# Side-chain preferences of a nanobody designed against UspA

The target is the universal stress protein UspA from Haloferacales.

Target sequence: MAYDRIVVATEGSPCANRGVERAIDLAAESGATVHAVYVVDQGIGRPGDWDIVVERQEAEGEDALDTVGDMGAEAGVEVEKHLRRGQPAEQIVGFTEGIDADLIVMGTCGRSGFDRFRHAGSTTERVLRRSSVPVLAVPPDEST

Starting nanobody, numbered sequentially along the chain: EVQLVESGGGLVQAGGSLRLSCVASGITLSTLQTAWYRQPPGNERDWVATIFKSNEIYADSVKGRFTVSRDNAKNTLYLQMNSLEPEDTATYYCWDFNSNIWGQGTLVTVSS

In silico complex, binder last:
């Protein structure tokens, strides 16, 4: 099956890159456009520090999306970047439906994940349960 | 103890077929997602096929030749491999999303 639009979610995890690599490989094979989505999770941060937390999260999201764009350019794959705010699973699924994407690709953090504010299986599991579009969950790199 | 155990590998001539099995014990295989990966000699582990609920997703290199399936009653994931080519030579692993566990692998060798 040829893909036209592939969504890759970067949930703010450093180990999301396996999902990005897979999405770009699939897009290169099929000629699809990759839609990279980063969700600023509004459940993070405390009242009173919101402006600083939002600026840091947005900067982090822009850097992550730029990395995906660079990877796409290197592979000859068109990447569109999307910064969203809200609950990650809801935003990923809602965005996917809004553009009629063909596939969602998500990397998962494995045993070596470092983000203590994140439950890699939790967001990915929610997307898997809610999505009407196929979802490819990509395990973490099994390095040497 | 939670385990995934692959079987069905072996030596086969090009053009032949094999059916791999992955039996889970200590857990029930996830109905959300389970997958096959392979590691060719001297290379990194690479994705082969995924079953997501009732949908099947394949790497382009195996599409049309391989079929992934799941038997929930037997707690088993299958990979039917047809029209095998020498480049399909690899150790094949199954992966379960919920448990985040890999099997130990089963070797497939395809001779010309």
């Amino acid at each position: 099956m040829a893909y036209d639009r592939i969504v890759v979610a970067t949930e703010g995890s450093p180990c999301a890159n396996r999902g990005v690599e897979r999405a770009i490989d699939l897009a290169a094979e099929s000629g699809a456009t990759v839609h990279a989505v980063y969700v600023v999770d509004q459940g993070i941060g405390r009242p009173g520090d919101w402006d600083i937390v939002v600026e840091r999260q947005e900067a982090e999201g822009e850097d992550a999306l730029d990395t995906v764009g660079d990877m796409g350019a290197e592979a000859g794959v068109e990447v569109e970047k999307h910064l969203r705010r809200g609950q990650p699973a809801e935003q990923i699924v809602g965005f996917t439906e809004g553009i009629d994407a063909d596939l969602i690709v998500m990397g998962t953090c494995g045993r070596s994940g470092f983000d203590r504010f994140r439950h890699a299986g939790s967001t990915t599991e929610r997307v898997l349960r809610r999505s009407s579009v196929p979802v490819l969950a990509v395990p973490p790199d099994e390095s040497t | 103890e939670v385990q995934l155990v692959e079987s069905g590998g072996g030596l086969v001539q090009a053009g032949g077929s094999l059916r791999l099995s992955c039996v889970a014990s200590g857990i029930t295989l996830s109905t959300l997602q389970t997958a096959w990966y392979r590691q060719p000699p001297g290379n990194e582990r690479d994705w082969v096929a995924t079953i997501f609920k009732s949908n099947e997703i394949y790497a382009d290199s195996v599409k049309g030749r391989f079929t992934v399936s799941r038997d929930n009653a037997k707690n088993t994931l299958y990979l039917q491999m047809n029209s095998l080519e020498p480049e399909d030579t690899a150790t094949y692993y199954c992966w379960d999303f919920n448990s985040n566990i890999w099997g130990q692998g089963t070797l497939v060798t395809v001779s010309s």

All structures, and the effects of all mutations on the interface, are computational predictions rather than measurements.

## 1. F52->S + N100->D

In the nanobody's CDR2, F52 rests against target L128, P134 and V135, while N100 in CDR3 only grazes target C109, G110, R111 and P140. With both replaced, the modelled interface deteriorates sharply, and no reliable pose emerges. Losing an aromatic ring from a hydrophobic patch is a plausible cause, but this variant cannot separate the two mutations.

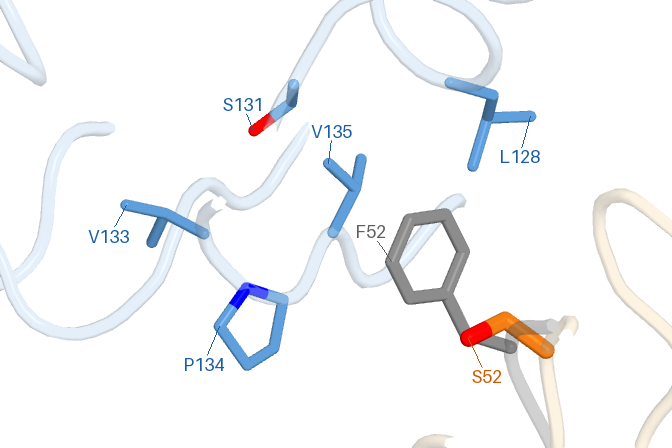
F52->S overlaid on the starting pose near target L128, P134 and V135, with the old side chain gray, the new one orange and target residues blue. Here and below, any dashes link polar atoms that lie close in one sampled model; the text follows the consensus of the predictions, so the two can differ.

## 2. S99->L

Nanobody S99, in CDR3, has no persistent contact with the target. Leucine here makes the modelled interface much poorer, leaving the placement of the nanobody uncertain. The contacts do not explain this, although the loop's shape may depend on a small or polar residue.

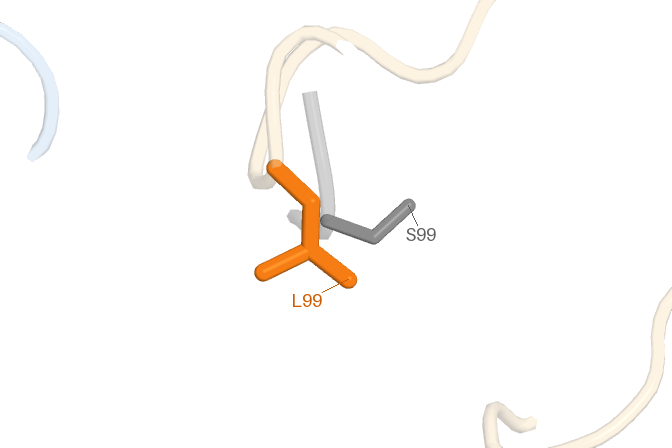
S99->L overlaid on the starting pose, with no target residue close enough to draw.

## 3. F97->L

The ring of F97 in CDR3 lies against target T108, T124, E125, L128 and A137. The modelled interface deteriorates on mutation. Leucine only brushes T108 and L128, and nanobody W95 loses target A137, although nanobody I57 gains target P134. Hydrophobicity alone seems insufficient at a site that the broader ring spans.

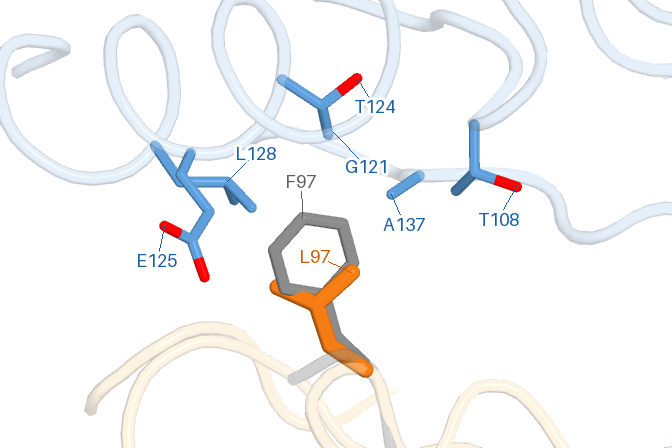
F97->L among target T108, T124, E125, L128 and A137.

## 4. L32->G

L32 in CDR1 leans on the target helix at E125, L128 and R129. Removing its side chain worsens the modelled interface. Glycine makes no lasting contact, nanobody F52 loses target P134 and V135, and nanobody K53 loses its hydrogen bond to target L128. The leucine probably helps hold the neighbouring CDR2 in position.

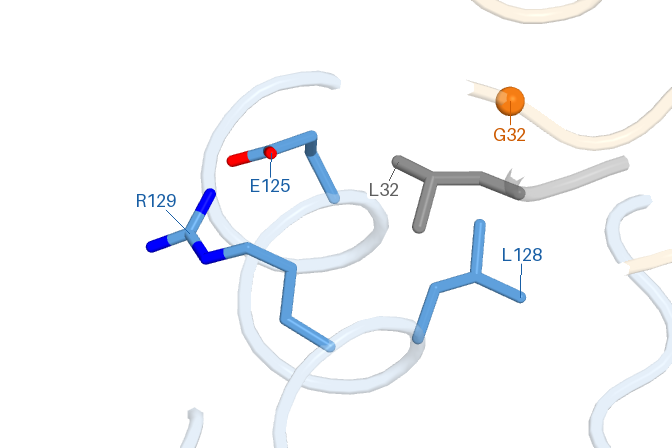
L32->G beside target E125, L128 and R129.

## 5. N98->D

N98 sits in CDR3 without a stable target contact. The modelled interface improves with aspartate, and this variant becomes the current lead. D98 has no stable partner either, so the contacts leave the gain unexplained. A longer-range attraction to the target's arginines is one possibility.

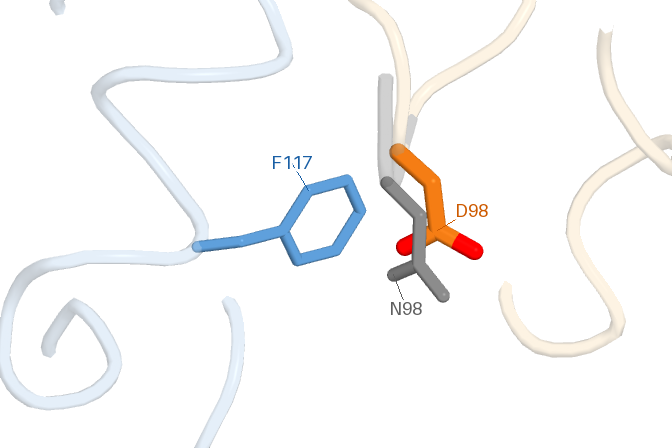
N98->D with target F117.

## 6. Q33->M

Q33 in CDR1 hydrogen-bonds to the backbone of target V135 and A137 and also lies against A137. Methionine causes a severe deterioration of the modelled interface, with no dependable pose. It keeps roughly the bulk of glutamine without the amide, which may be a poor trade beside a strand's polar backbone.

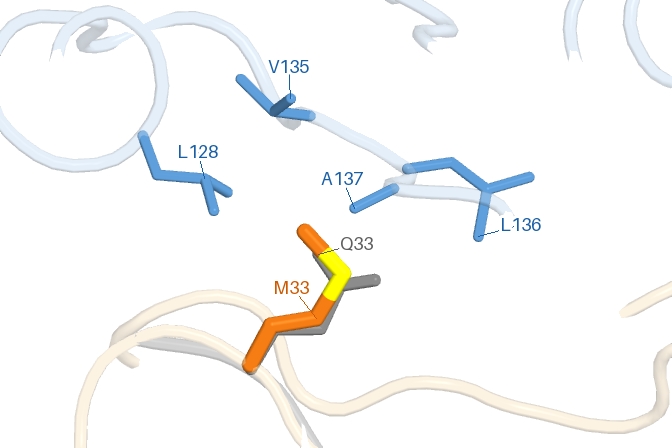
Q33->M overlaid on the lead's pose near target V135, L136 and A137.

## 7. N100->D

In the current lead, nanobody N100 touches target G110. The modelled interface is essentially unchanged by the mutation, which is not kept. D100 forms a hydrogen bond to the backbone of target R111, but nanobody F97 loses target T108, and the changes may cancel. This tolerance points to F52->S as the likelier problem in variant 1.

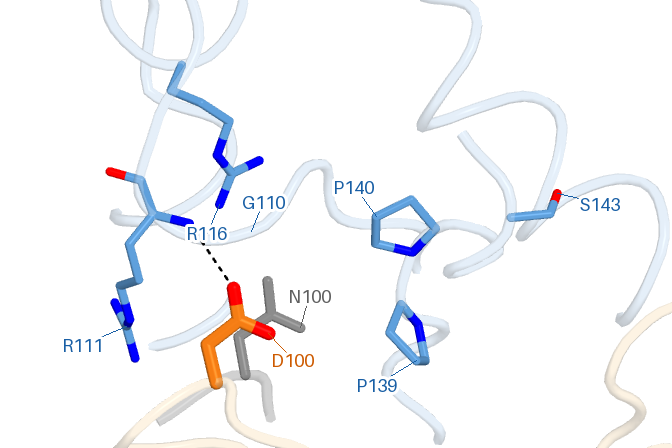
N100->D near target G110, R111 and P140.

## 8. Q33->I + K53->E

Nanobody Q33 bonds to the target strand at V135 and A137. K53 in CDR2 contacts target R129 and hydrogen-bonds to the backbone of L128, R129 and S131. The modelled interface deteriorates greatly, and the pose becomes unreliable. Isoleucine cannot form side-chain hydrogen bonds, and glutamate cannot donate them to carbonyls at the end of a helix, so either could be responsible.

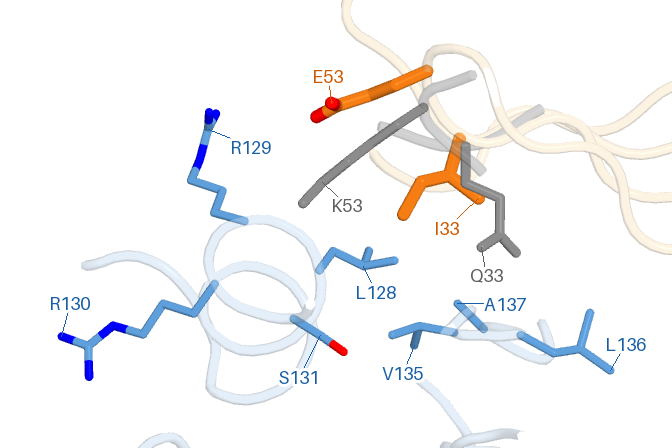
Q33->I + K53->E overlaid on the lead's pose near target L128, R129, S131, V135 and A137.

## 9. Q33->S + K53->R

Nanobody Q33 again starts out bonded to target V135 and A137, and K53 to target L128, R129 and S131. This pair improves the modelled interface and joins D98 in the current lead. S33 gives up the strand hydrogen bonds and nestles against target L128, while R53 keeps the backbone bonds that lysine made. Serine may relieve crowding, and arginine suits the helix-end carbonyls, but this variant alone credits neither.

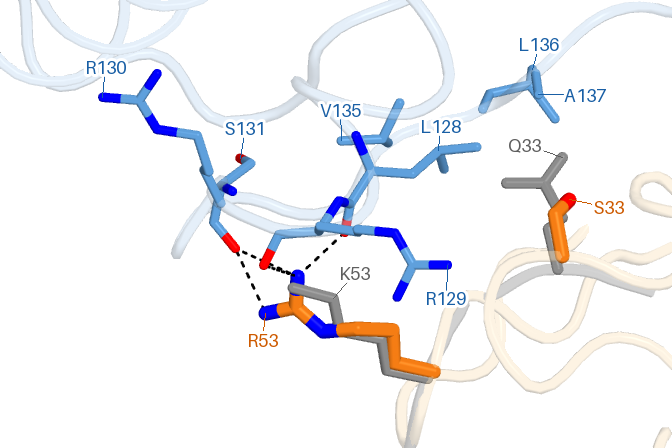
Q33->S + K53->R near target L128, R129, S131, V135 and A137.

## 10. N100->R

Nanobody N100 now makes only glancing contact with target R111 and P140. Arginine brings a steep decline in the modelled interface, and no convincing pose remains. Since asparagine and aspartate are both tolerated, the likely difficulty is a long, positive side chain next to target R111.

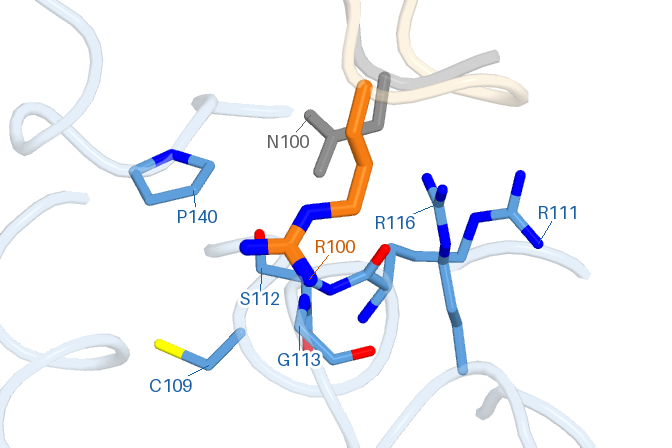
N100->R overlaid on the lead's pose near target R111, R116 and P140.

## 11. F52->T + F97->Y

Nanobody F52 covers target L128, P134 and V135, and F97 covers target T108, T124, E125 and L128. The modelled interface is far worse for the double mutation and lacks a trustworthy pose. Threonine removes one ring, while tyrosine adds a hydroxyl that the other site may not accommodate. Their separate effects are unknown.

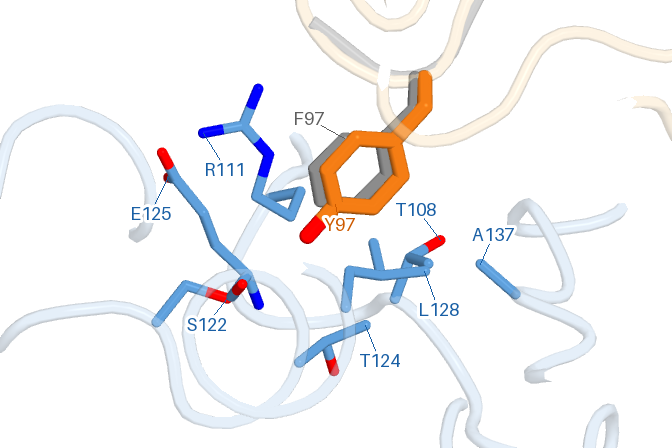
F97->Y overlaid on the lead's pose near target T108, T124, E125 and L128.

## 12. F52->W

Here nanobody F52, lying on target L128, P134 and V135, is mutated alone. The modelled interface improves, and W52 is carried into the current lead. Tryptophan keeps P134 and V135, extends to S131 and V133, and hydrogen-bonds to the backbone of L128. Nanobody N100 also regains target G110. The indole probably suits this site because it combines a wider nonpolar face with an NH donor.

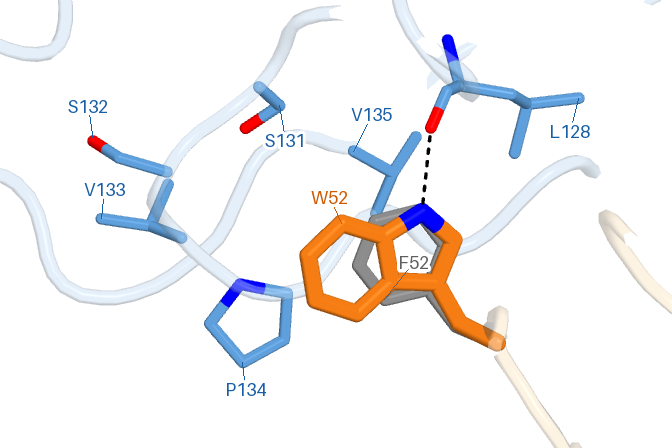
F52->W beside target L128, S131, V133, P134 and V135.

## 13. L32->M + I57->Y

Nanobody L32 contacts target E125, L128 and R129, and I57 in CDR2 touches target P134. Together, the mutations produce a large deterioration in the modelled interface, with no well-defined pose. Flexible methionine may brace the helix less well, or tyrosine may crowd P134, but neither is tested alone.

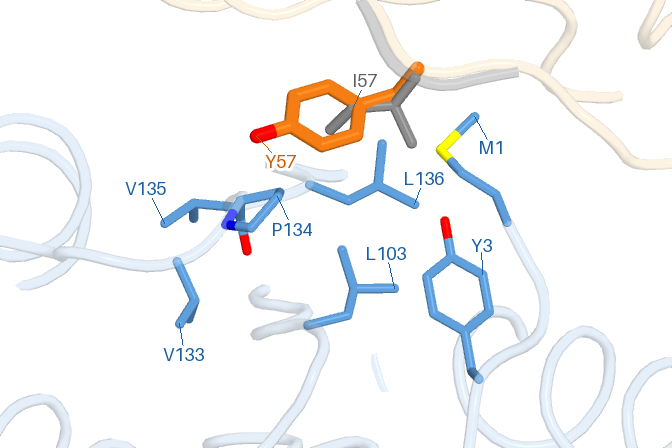
I57->Y overlaid on the lead's pose near target L103, P134 and L136.

## 14. W95->F

W95, at the base of CDR3, bridges target T108, A137 and P139. Although the residue stays aromatic, the modelled interface deteriorates sharply and the nanobody cannot be placed with confidence. The smaller ring may fail to span these residues, or may support CDR3 less well.

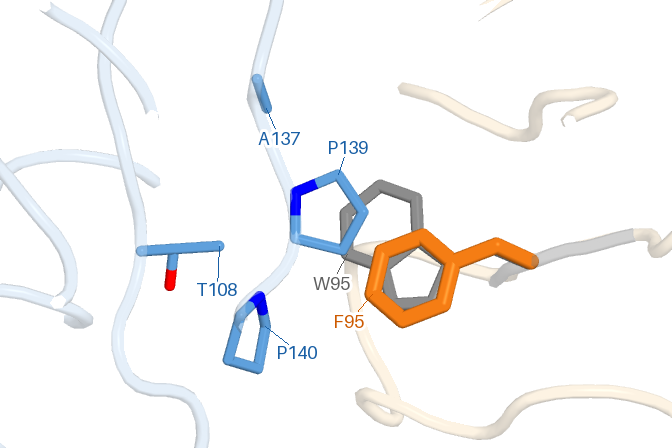
W95->F overlaid on the lead's pose near target T108, A137 and P139.

## 15. S33->N + F97->N

Nanobody S33 and F97 both touch target L128, with F97 also reaching T108, T124 and E125. The two asparagines leave the modelled interface much worse, without a credible pose. Loss of the ring fits the decline seen with leucine at 97, though added bulk at 33 may also contribute.

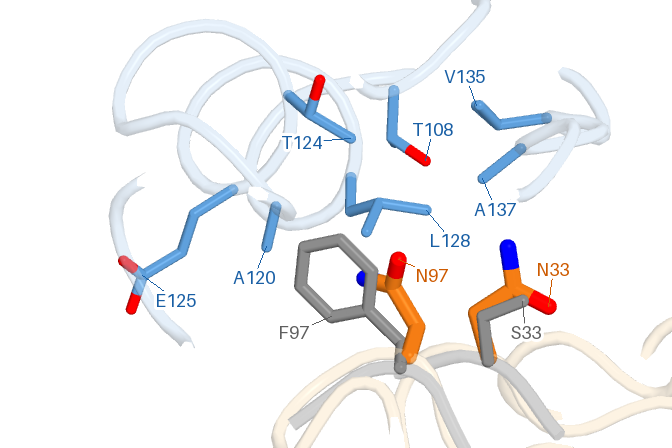
S33->N + F97->N near target T108, T124, L128 and A137.

## 16. S33->R

Nanobody S33 sits against target L128. With arginine, the modelled interface deteriorates heavily and no settled pose is found. A large, charged side chain probably fits badly between the target's helix and strand, consistent with the poor showing of methionine.

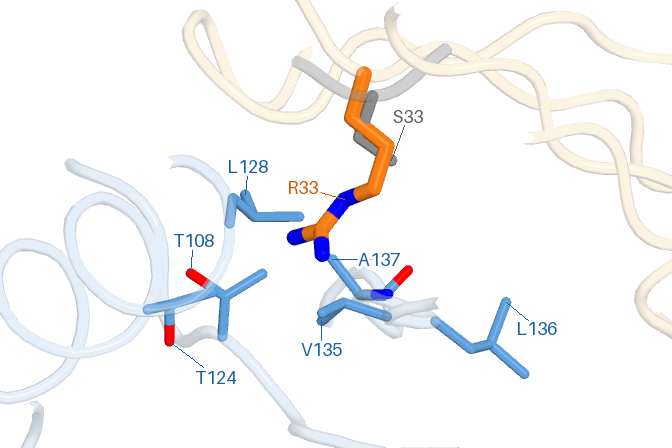
S33->R overlaid on the lead's pose near target L128, V135 and A137.

## 17. R53->K

Nanobody R53 hydrogen-bonds to the backbone of target L128, R129 and S131. Restoring lysine leaves the modelled interface about the same, so the current lead keeps arginine. K53 retains the bonds to L128 and R129 but not S131. Either positive donor appears adequate, suggesting that Q33->S supplied most of the gain in variant 9.

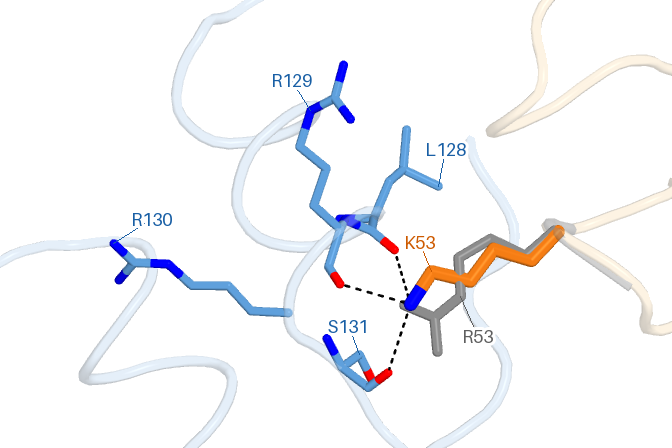
R53->K beside target L128, R129 and S131.

## What the predictions favor against UspA

The best design is variant 12, which carries Q33->S + F52->W + K53->R + N98->D. Its modelled interface is confidently predicted and greatly improved over the start.

Final sequence: EVQLVESGGGLVQAGGSLRLSCVASGITLSTLSTAWYRQPPGNERDWVATIWRSNEIYADSVKGRFTVSRDNAKNTLYLQMNSLEPEDTATYYCWDFDSNIWGQGTLVTVSS

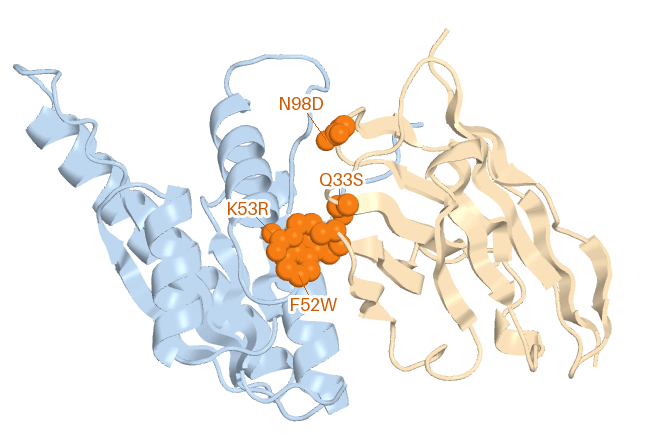
The final complex, with the target pale blue, the nanobody pale orange and side chains that differ from the start as orange spheres.

The predictions favor a binder that surrounds target L128 and covers the adjacent strand with aromatic rings. Nanobody L32 and F97 lie on the helix, W52 covers the surface around P134, and W95 spans T108, A137 and P139. Position 33 does best with a small serine, and 53 with arginine or lysine facing the helix-end backbone. Aspartate is preferred to asparagine at 98, for reasons the contacts do not reveal.

The nanobody framework adds contacts that no variant tests: Y37 and W102 on target P139, W47 on target R22 and L136, and salt bridges from D46 to target R22 and R45 to target E142.

The predictions disfavor shrinking nanobody residues 32, 95 or 97, and placing methionine or arginine at 33, leucine at 99 or arginine at 100. Small polar residues at 52 and glutamate at 53 are also suspect, though each appears only alongside another mutation.